Reshaping a nanobody against SKA complex subunit 1

The starting design is a 115-residue nanobody modelled against a helical patch and the adjoining loop of its target, SKA complex subunit 1.

Nanobody sequence: QVQLQESGGGLVQAGGSLRLSCAVSGITFSDAILYWYRQAPGKQRELVAIINRYGTTHYADSAKGRFTISRDNTKNTVYLQMDNLKPEDTAVYYCNAYANNREYWGQGTQVTVSS

Target sequence: MPFITSDEFNGIPAYMKSRLTYCQINDVIKEINKAVLSKYKILHQPKKSTMSSATRNLYHRFIDEETKDTKGHYFIVEADIKEFTALKIDKRFHVMLNILRHCRRLSEVRGGGLTRYVIT

A model of the two together, with the target as the first chain:
């Protein structure tokens, strides 16, 4: 996911930014990119038998979350952010997600009681 | 209590087809991820195909275009349709289910492809 440019940040309506800074938003992008990389590194490992029990449980969860609407796309869920980052899942985080959707950095796909954030 | 029973293996000539079945009991089948693995003599067990609860499928490169995994939630059964079989497909084929953070394995069924 590319960082937000200064022009993109300045184009975000003030009510949507909720006093978030350019640096704060791009720090969140950095953490999201870390979560995406960590997830897909596990999925693309060639030998499942060498994984720890915890890593195998993550592998199975990632396989189970795939749908026809996400196939061929990178996506994460809230649990991945909890697993791979120090980000807190709070109101500020959801404001940041709204900004990223506005800037076309991700989209939401809902299904089976789960929200999937597809990287665009 | 949990049972996975493979069937449909056997001897077939190269270019032929087989359909493997795995009947599953003792778990909620509709929630399970179903896998087919195979192991040839002297080789490591390898993934062949996956189908998740939504019917989304994944295939190893060796299986793409020739093998089809499917599931029937009314019969608690997962299938592997194997077409255009080659001698290198000779192996014991294992059914594997993942449910409730546990893995369950069948005993395997032998597939032998003669040239």
């Amino acid at each position: 996911m590319p960082f937000i440019t200064s022009d993109e940040f300045n184009g975000i309506p003030a009510y949507m930014k909720s006093r978030l800074t350019y640096c704060q938003i791009n720090d969140v992008i950095k953490e999201i990119n870390k979560a995406v990389l960590s997830k897909y590194k596990i999925l693309h490992q060639p030998k499942k038998s060498t994984m720890s029990s915890a890593t195998r449980n993550l592998y199975h969860r990632f396989i189970d979350e795939e749908t026809k609407d996400t196939k061929g796309h990178y996506f994460i869920v809230e649990a991945d952010i909890k697993e791979f980052t120090a980000l807190k899942i709070d109101k500020r985080f959801h404001v940041m997600l709204n900004i990223l959707r506005h800037c076309r950095r991700l989209s939401e796909v809902r299904g089976g009681g789960l929200t999937r954030y597809v990287i665009t | 209590q949990v049972q996975l029973q493979e069937s449909g293996g056997g001897l077939v000539q190269a270019g032929g087809s087989l359909r493997l079945s795995c009947a599953v009991s003792g778990i909620t089948f509709s929630d399970a991820i179903l896998y087919w693995y195979r192991q040839a003599p002297g080789k490591q067990r390898e993934l062949v195909a996956i189908i998740n609860r939504y019917g989304t499928t994944h295939y190893a490169d060796s299986a793409k275009g020739r093998f089809t995994i499917s599931r029937d939630n009314t019969k608690n059964t997962v299938y592997l349709q194997m077409d255009n079989l080659k001698p290198e497909d000779t192996a014991v084929y294992y059914c594997n289910a993942y449910a409730n953070n546990r893995e369950y394995w069948g005993q395997g069924t032998q597939v032998t492809v003669s040239s």

Numbering runs sequentially along each chain, not by an antibody scheme. The nanobody's CDR1 places I33 and Y35 against target H60, while CDR2 spreads from target I63 and D64 to the loop bearing E66 and T67. In CDR3, Y98 hydrogen-bonds to target N57, and E103 joins framework Y37 in holding target K48.

All structures and binding effects here are computed, and only experiments could confirm them. Each round makes one or more swaps in the best nanobody so far, called the reference.

1. What happens with I50V/N52F/R53W/Y54T? In CDR2, I50 touches target I63, N52 hydrogen-bonds to the target backbone, R53 forms a salt bridge with target D64, and Y54 rests on target T67. The set is predicted to weaken binding greatly. No reliable pose emerges. Trading polar links for bulky rings may be responsible, but no swap can be singled out.

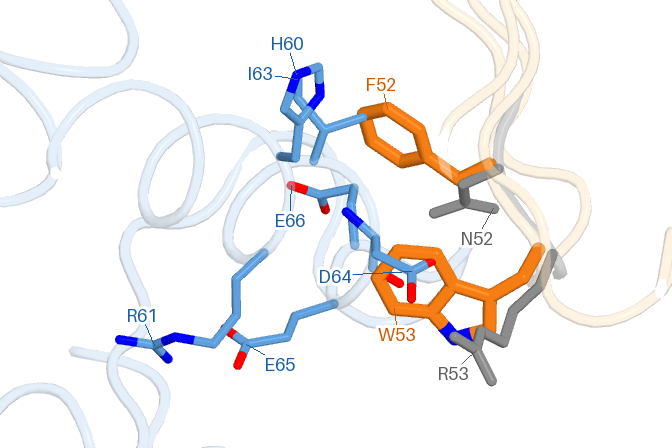
N52F and R53W are overlaid on the reference pose near target I63, D64 and E66, with old side chains gray, new ones orange and target residues blue. Each close-up shows one of several predicted models, with close polar atoms joined by dashes; the text goes by what most predictions agree on, which may be fewer bonds.

2. How does Y54R fare alone, replacing the ring that lies against target T67? It brings a large predicted loss. The nanobody cannot be placed with confidence, so there are no new contacts to explain the result.

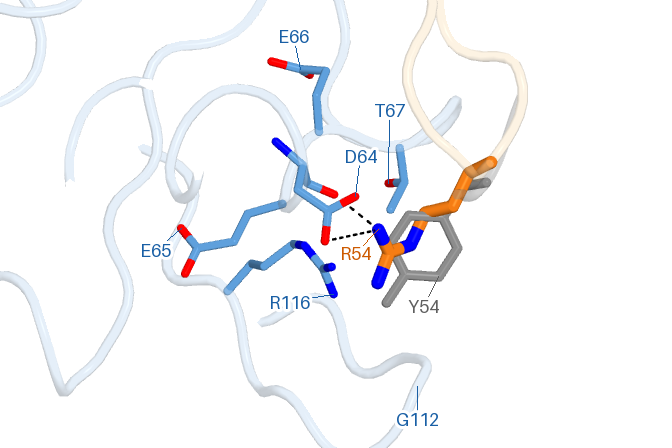
Y54R is shown with target D64, T67 and R116.

3. What does I33K do at the CDR1 position nestled among target H60, I63 and D64? The modelled interface deteriorates sharply, leaving the pose uncertain. Lysine could in principle pair with D64, but its long, charged chain probably fits this spot poorly.

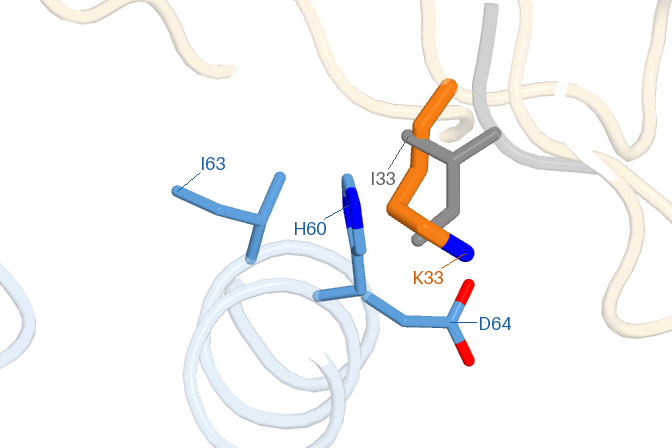
I33K appears beside target H60, I63 and D64.

4. In CDR2, T56 touches target E66 and hydrogen-bonds to its backbone. What follows from T56I? The swap is predicted to strengthen binding, and this design becomes the reference. Isoleucine gives up the hydrogen bond but lies along target E66, T67 and K68. Even polar and charged residues offer nonpolar carbon surface, and covering more of it plausibly outweighs the lost bond.

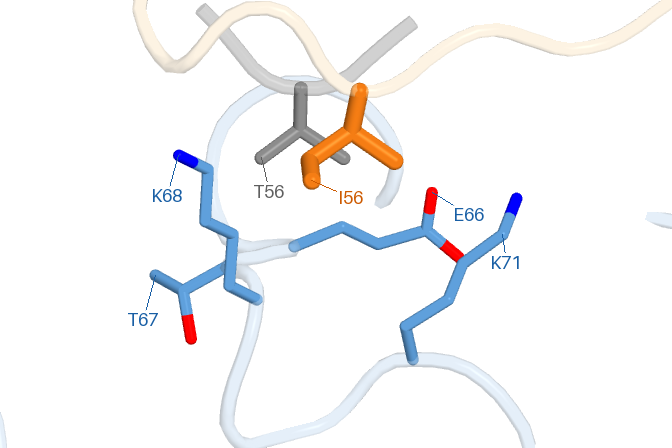
T56I is shown with target E66, T67, K68 and K71.

5. With I56 in place, what does Y54R do, again replacing the ring on target T67? It is predicted to be very damaging. R54 forms a salt bridge with target D64 and a hydrogen bond to its backbone, but leaves T67 and sits near the positive target R116. Elsewhere, binder H58 gains contact with target E66, and binder E103 pairs with target R56. Losing the T67 contact while approaching a like charge may cost more than these additions return.

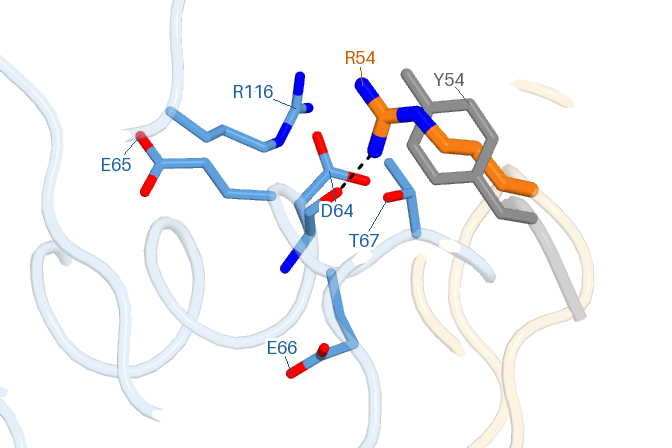
Y54R appears among target D64, E66, T67 and R116.

6. What comes of Y35N/N52G/R53H/Y54W? Y35 touches target Y59 and hydrogen-bonds to target H60, while N52, R53 and Y54 engage the target's backbone, D64 and T67 respectively. The result is a large predicted loss, with no dependable pose. Glycine cannot supply asparagine's side-chain hydrogen bonds, and mostly neutral histidine is a poor salt-bridge partner, so several anchors may go at once.

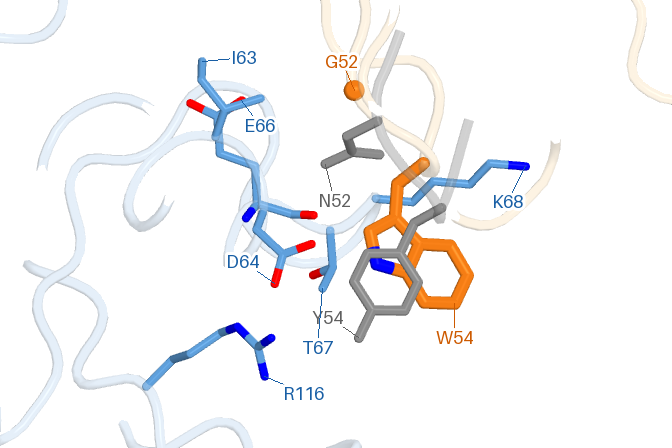
Y54W and N52G are shown near target I63, D64, E66 and T67.

7. How does I50V/N52D/R53L/Y98R compare? The CDR2 residues hold target I63, D64 and nearby backbone, while Y98 bonds to target N57 and leans on target H60. Binding is predicted to weaken greatly, and the model settles on no clear arrangement. One possibility is that adding an acid and removing a base makes CDR2 a poor match for the acidic target D64 and E66.

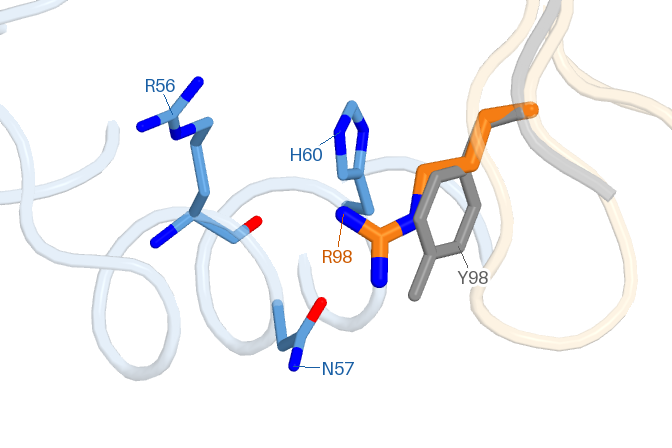
Y98R is overlaid on the reference pose beside target R56, N57 and H60.

8. What about I33H, putting a ring where isoleucine meets target H60, I63 and D64? It is predicted to be highly damaging. No trustworthy pose is available, but together with I33K the result suggests that this position has little room for larger polar side chains.

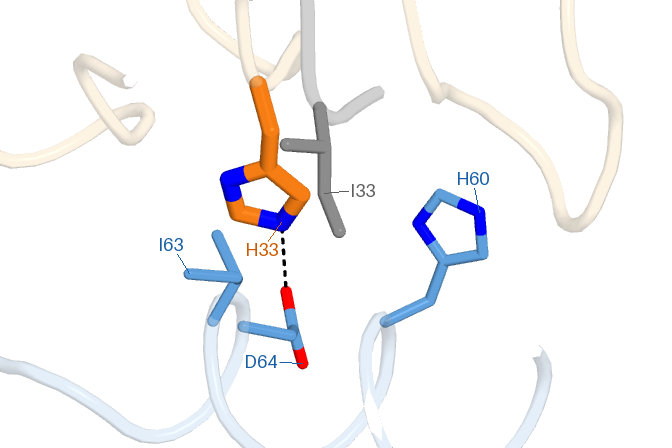
I33H appears with target H60, I63 and D64.

9. What is the effect of Y35Q/I50V/N52Y/Y98L? Both original tyrosines lie against target H60, while I50 and N52 meet target I63. The modelled interface deteriorates severely, and the nanobody's placement is unresolved. Removing two rings from around H60 could contribute, as could crowding the target backbone with a tyrosine at binder position 52.

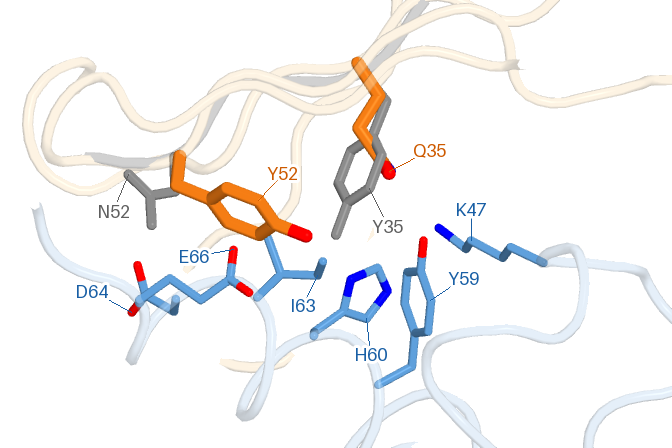
N52Y and Y35Q are overlaid on the reference pose near target Y59, H60, I63 and E66.

10. How does I33P/Y35D/N52L/Y98W fare, given that I33, Y35 and Y98 surround target H60 and N52 bonds to the target backbone? A large predicted loss follows, without a convincing pose. Proline constrains the backbone and leucine's side chain cannot hydrogen-bond, but their effects cannot be separated from those of the other swaps.

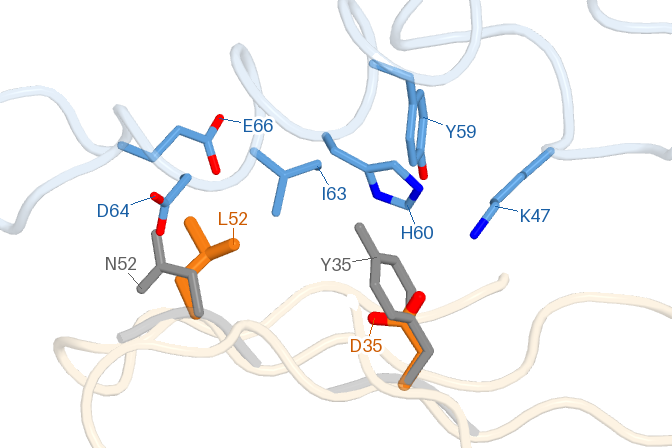
N52L and Y35D are overlaid on the reference pose near target H60, I63, D64 and E66.

11. What results from I33T/Y54R/H58F/N96S? I33 meets target H60, I63 and D64, Y54 rests on target T67, H58 in CDR2 hydrogen-bonds to target E66, and N96 in CDR3 has no lasting target contact. The combination is predicted to be advantageous, and all four swaps join T56I in the reference. F58 lies across target I63, E66 and K71, T33 only grazes target I63 and D64, and S96 still makes no steady contact. R54 remains near target R116 but, unlike in round 5, keeps the T67 contact and bonds to the backbone of both target D64 and E66. Since Y54R alone was twice a large predicted loss, its companions apparently either accommodate it or outweigh its cost.

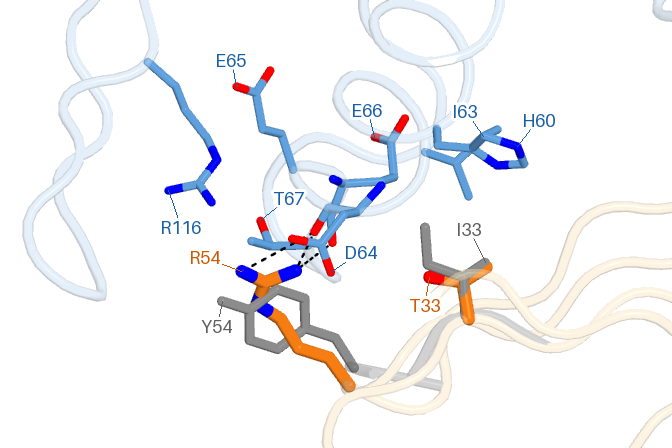
Y54R and I33T are shown with target H60, I63, D64, T67 and R116.

12. What does T33R/F58N/Y98K/N101L do? T33 brushes target I63 and D64, F58 covers target I63, E66 and K71, Y98 engages target N57 and H60, and N101 in CDR3 skims target N57. The set is predicted to weaken binding drastically, and yields no reliable pose. Two rings disappear, and arginine at 33 may repeat the trouble seen with lysine.

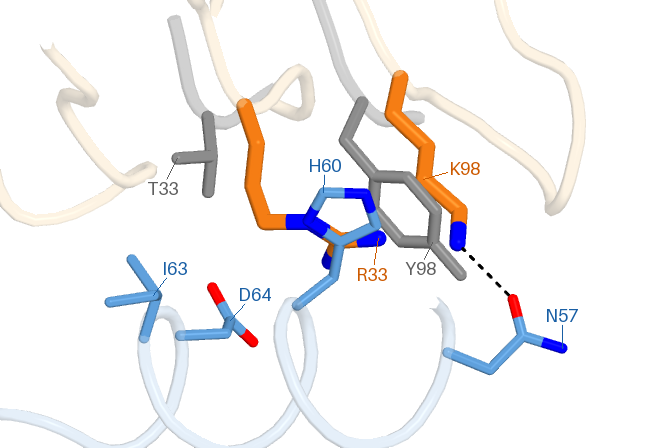
T33R and Y98K appear near target N57, H60, I63 and D64.

13. How does Y98Q alone compare, replacing the tyrosine that bonds to target N57 and leans on target H60? It is a predicted loss, though milder than the earlier ones. Q98 still touches H60 but no longer bonds to N57, and binder F58 loses contact with target K71. The shorter glutamine probably cannot serve both of tyrosine's partners at once.

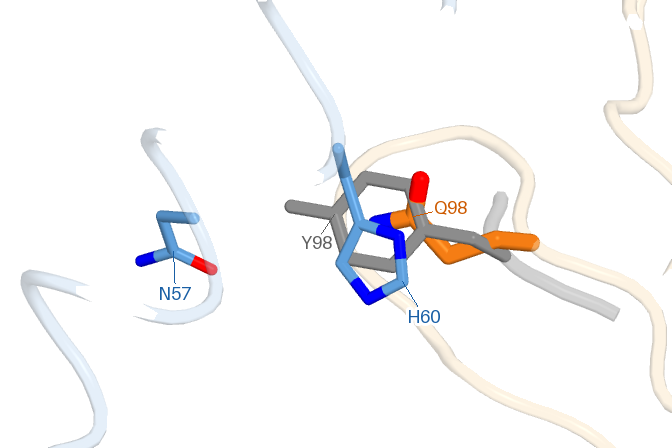
Y98Q is shown beside target N57 and H60.

14. What follows from Y35S/I50V/F58M/Y98F? Y35 and Y98 hydrogen-bond to target H60 and N57 respectively, I50 touches target I63, and F58 spans target I63, E66 and K71. The modelled interface deteriorates greatly. V50 keeps its contact, but S35 has no steady partner, F98 retains only target H60, and M58 trades target E66 and K71 for target L43. Binder E103 also loses its hydrogen bond to H60. The depleted polar network around H60 and N57 is a likely contributor.

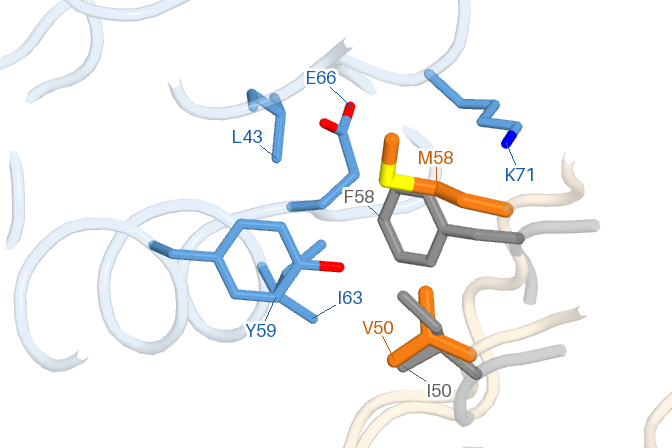
F58M and I50V appear with target L43, I63, E66 and K71.

15. What happens with F58L, putting a branched hydrophobic chain where the ring meets target I63, E66 and K71? The predicted loss is large. L58 makes only a glancing contact with I63, and binder I56 loses touch with target K71. Hydrophobicity alone seems insufficient, perhaps because spanning this surface takes a broad, flat ring.

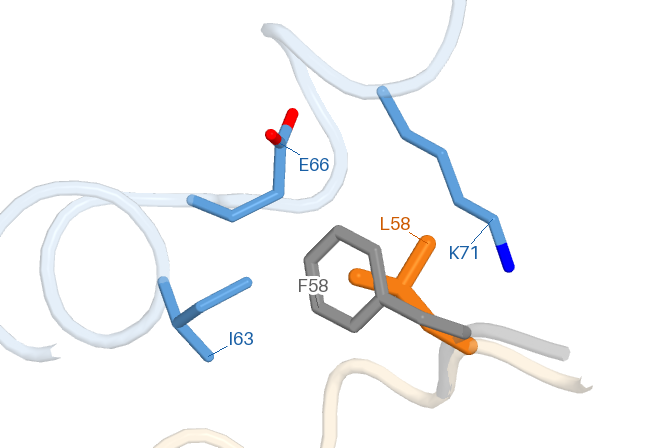
F58L is shown with target I63, E66 and K71.

16. How does N52R/R53Y/I56P/E103D fare? N52 bonds to the target backbone, R53 pairs with target D64, I56 lines the target loop, and E103 links target K48 and H60. The set is predicted to be severely damaging, with no well-defined pose. Both salt bridges may suffer, since tyrosine is uncharged and aspartate is shorter than glutamate, and proline may distort CDR2.

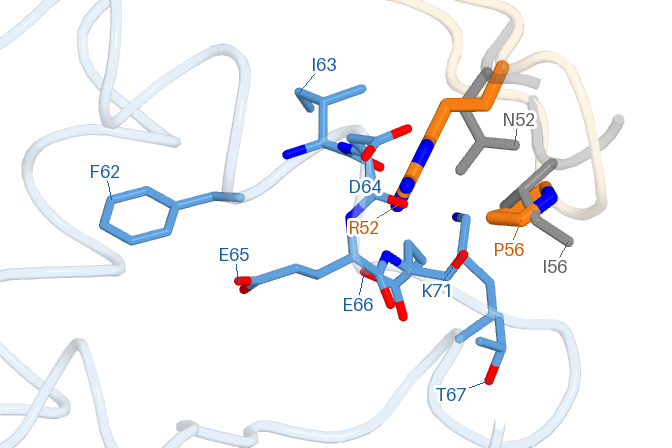
I56P and N52R are overlaid on the reference pose near target I63, E66, T67 and K71.

17. What does F58Y do, adding a hydroxyl to the ring against target I63, E66 and K71? It is predicted to be tolerated, with binding about unchanged, so the reference keeps F58. Y58 still lies on I63 and E66, gaining a hydrogen bond to E66 while losing the K71 contact. These changes may roughly cancel.

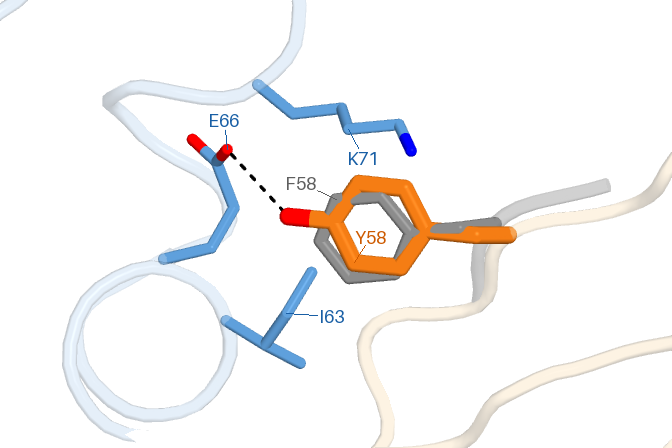
F58Y appears beside target I63, E66 and K71.

The best design overall comes from round 11 and carries I33T/Y54R/T56I/H58F/N96S. It is a large predicted gain over the start, although its modelled interface is only moderately confident.

Final sequence: QVQLQESGGGLVQAGGSLRLSCAVSGITFSDATLYWYRQAPGKQRELVAIINRRGITFYADSAKGRFTISRDNTKNTVYLQMDNLKPEDTAVYYCSAYANNREYWGQGTQVTVSS

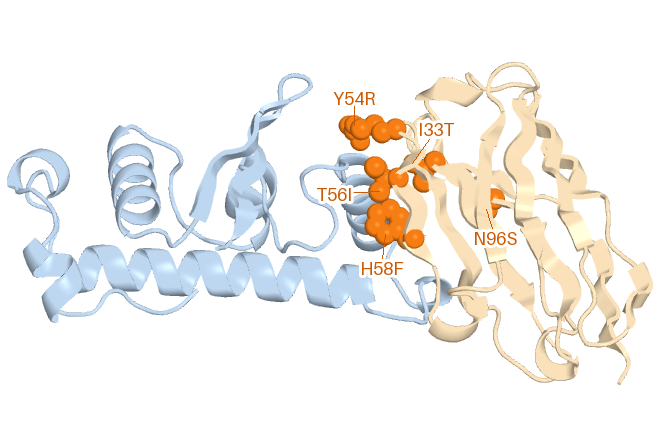
The whole final complex shows the target in pale blue and the nanobody in pale orange, with side chains that differ from the start as orange spheres.

Against this target, the predictions favor broad coverage of target I63 and the loop from E66 to K71. The clearest evidence supports isoleucine over threonine at binder position 56, and phenylalanine or tyrosine over leucine at 58. They also favor tyrosine at binder position 98, whose ring and hydroxyl can serve target H60 and N57 together.

The favored design keeps its polar anchors: binder Y35 and E103 on target H60, binder Y37 and E103 on target K48, binder N52 on the target backbone, and binder R53 on target D64. Binder I50 adds nonpolar contact with target I63, and framework Q44 bonds to target K47. None of these was swapped alone, so their individual importance is inferred.

The predictions favor a compact, branched residue at binder position 33, such as isoleucine or, in combination, threonine, and argue against lysine or histidine there. Arginine at 54 appears in a predicted gain only alongside I33T/H58F/N96S and is best not introduced alone. They also argue against replacing several polar anchors at once, which brings a large predicted loss every time.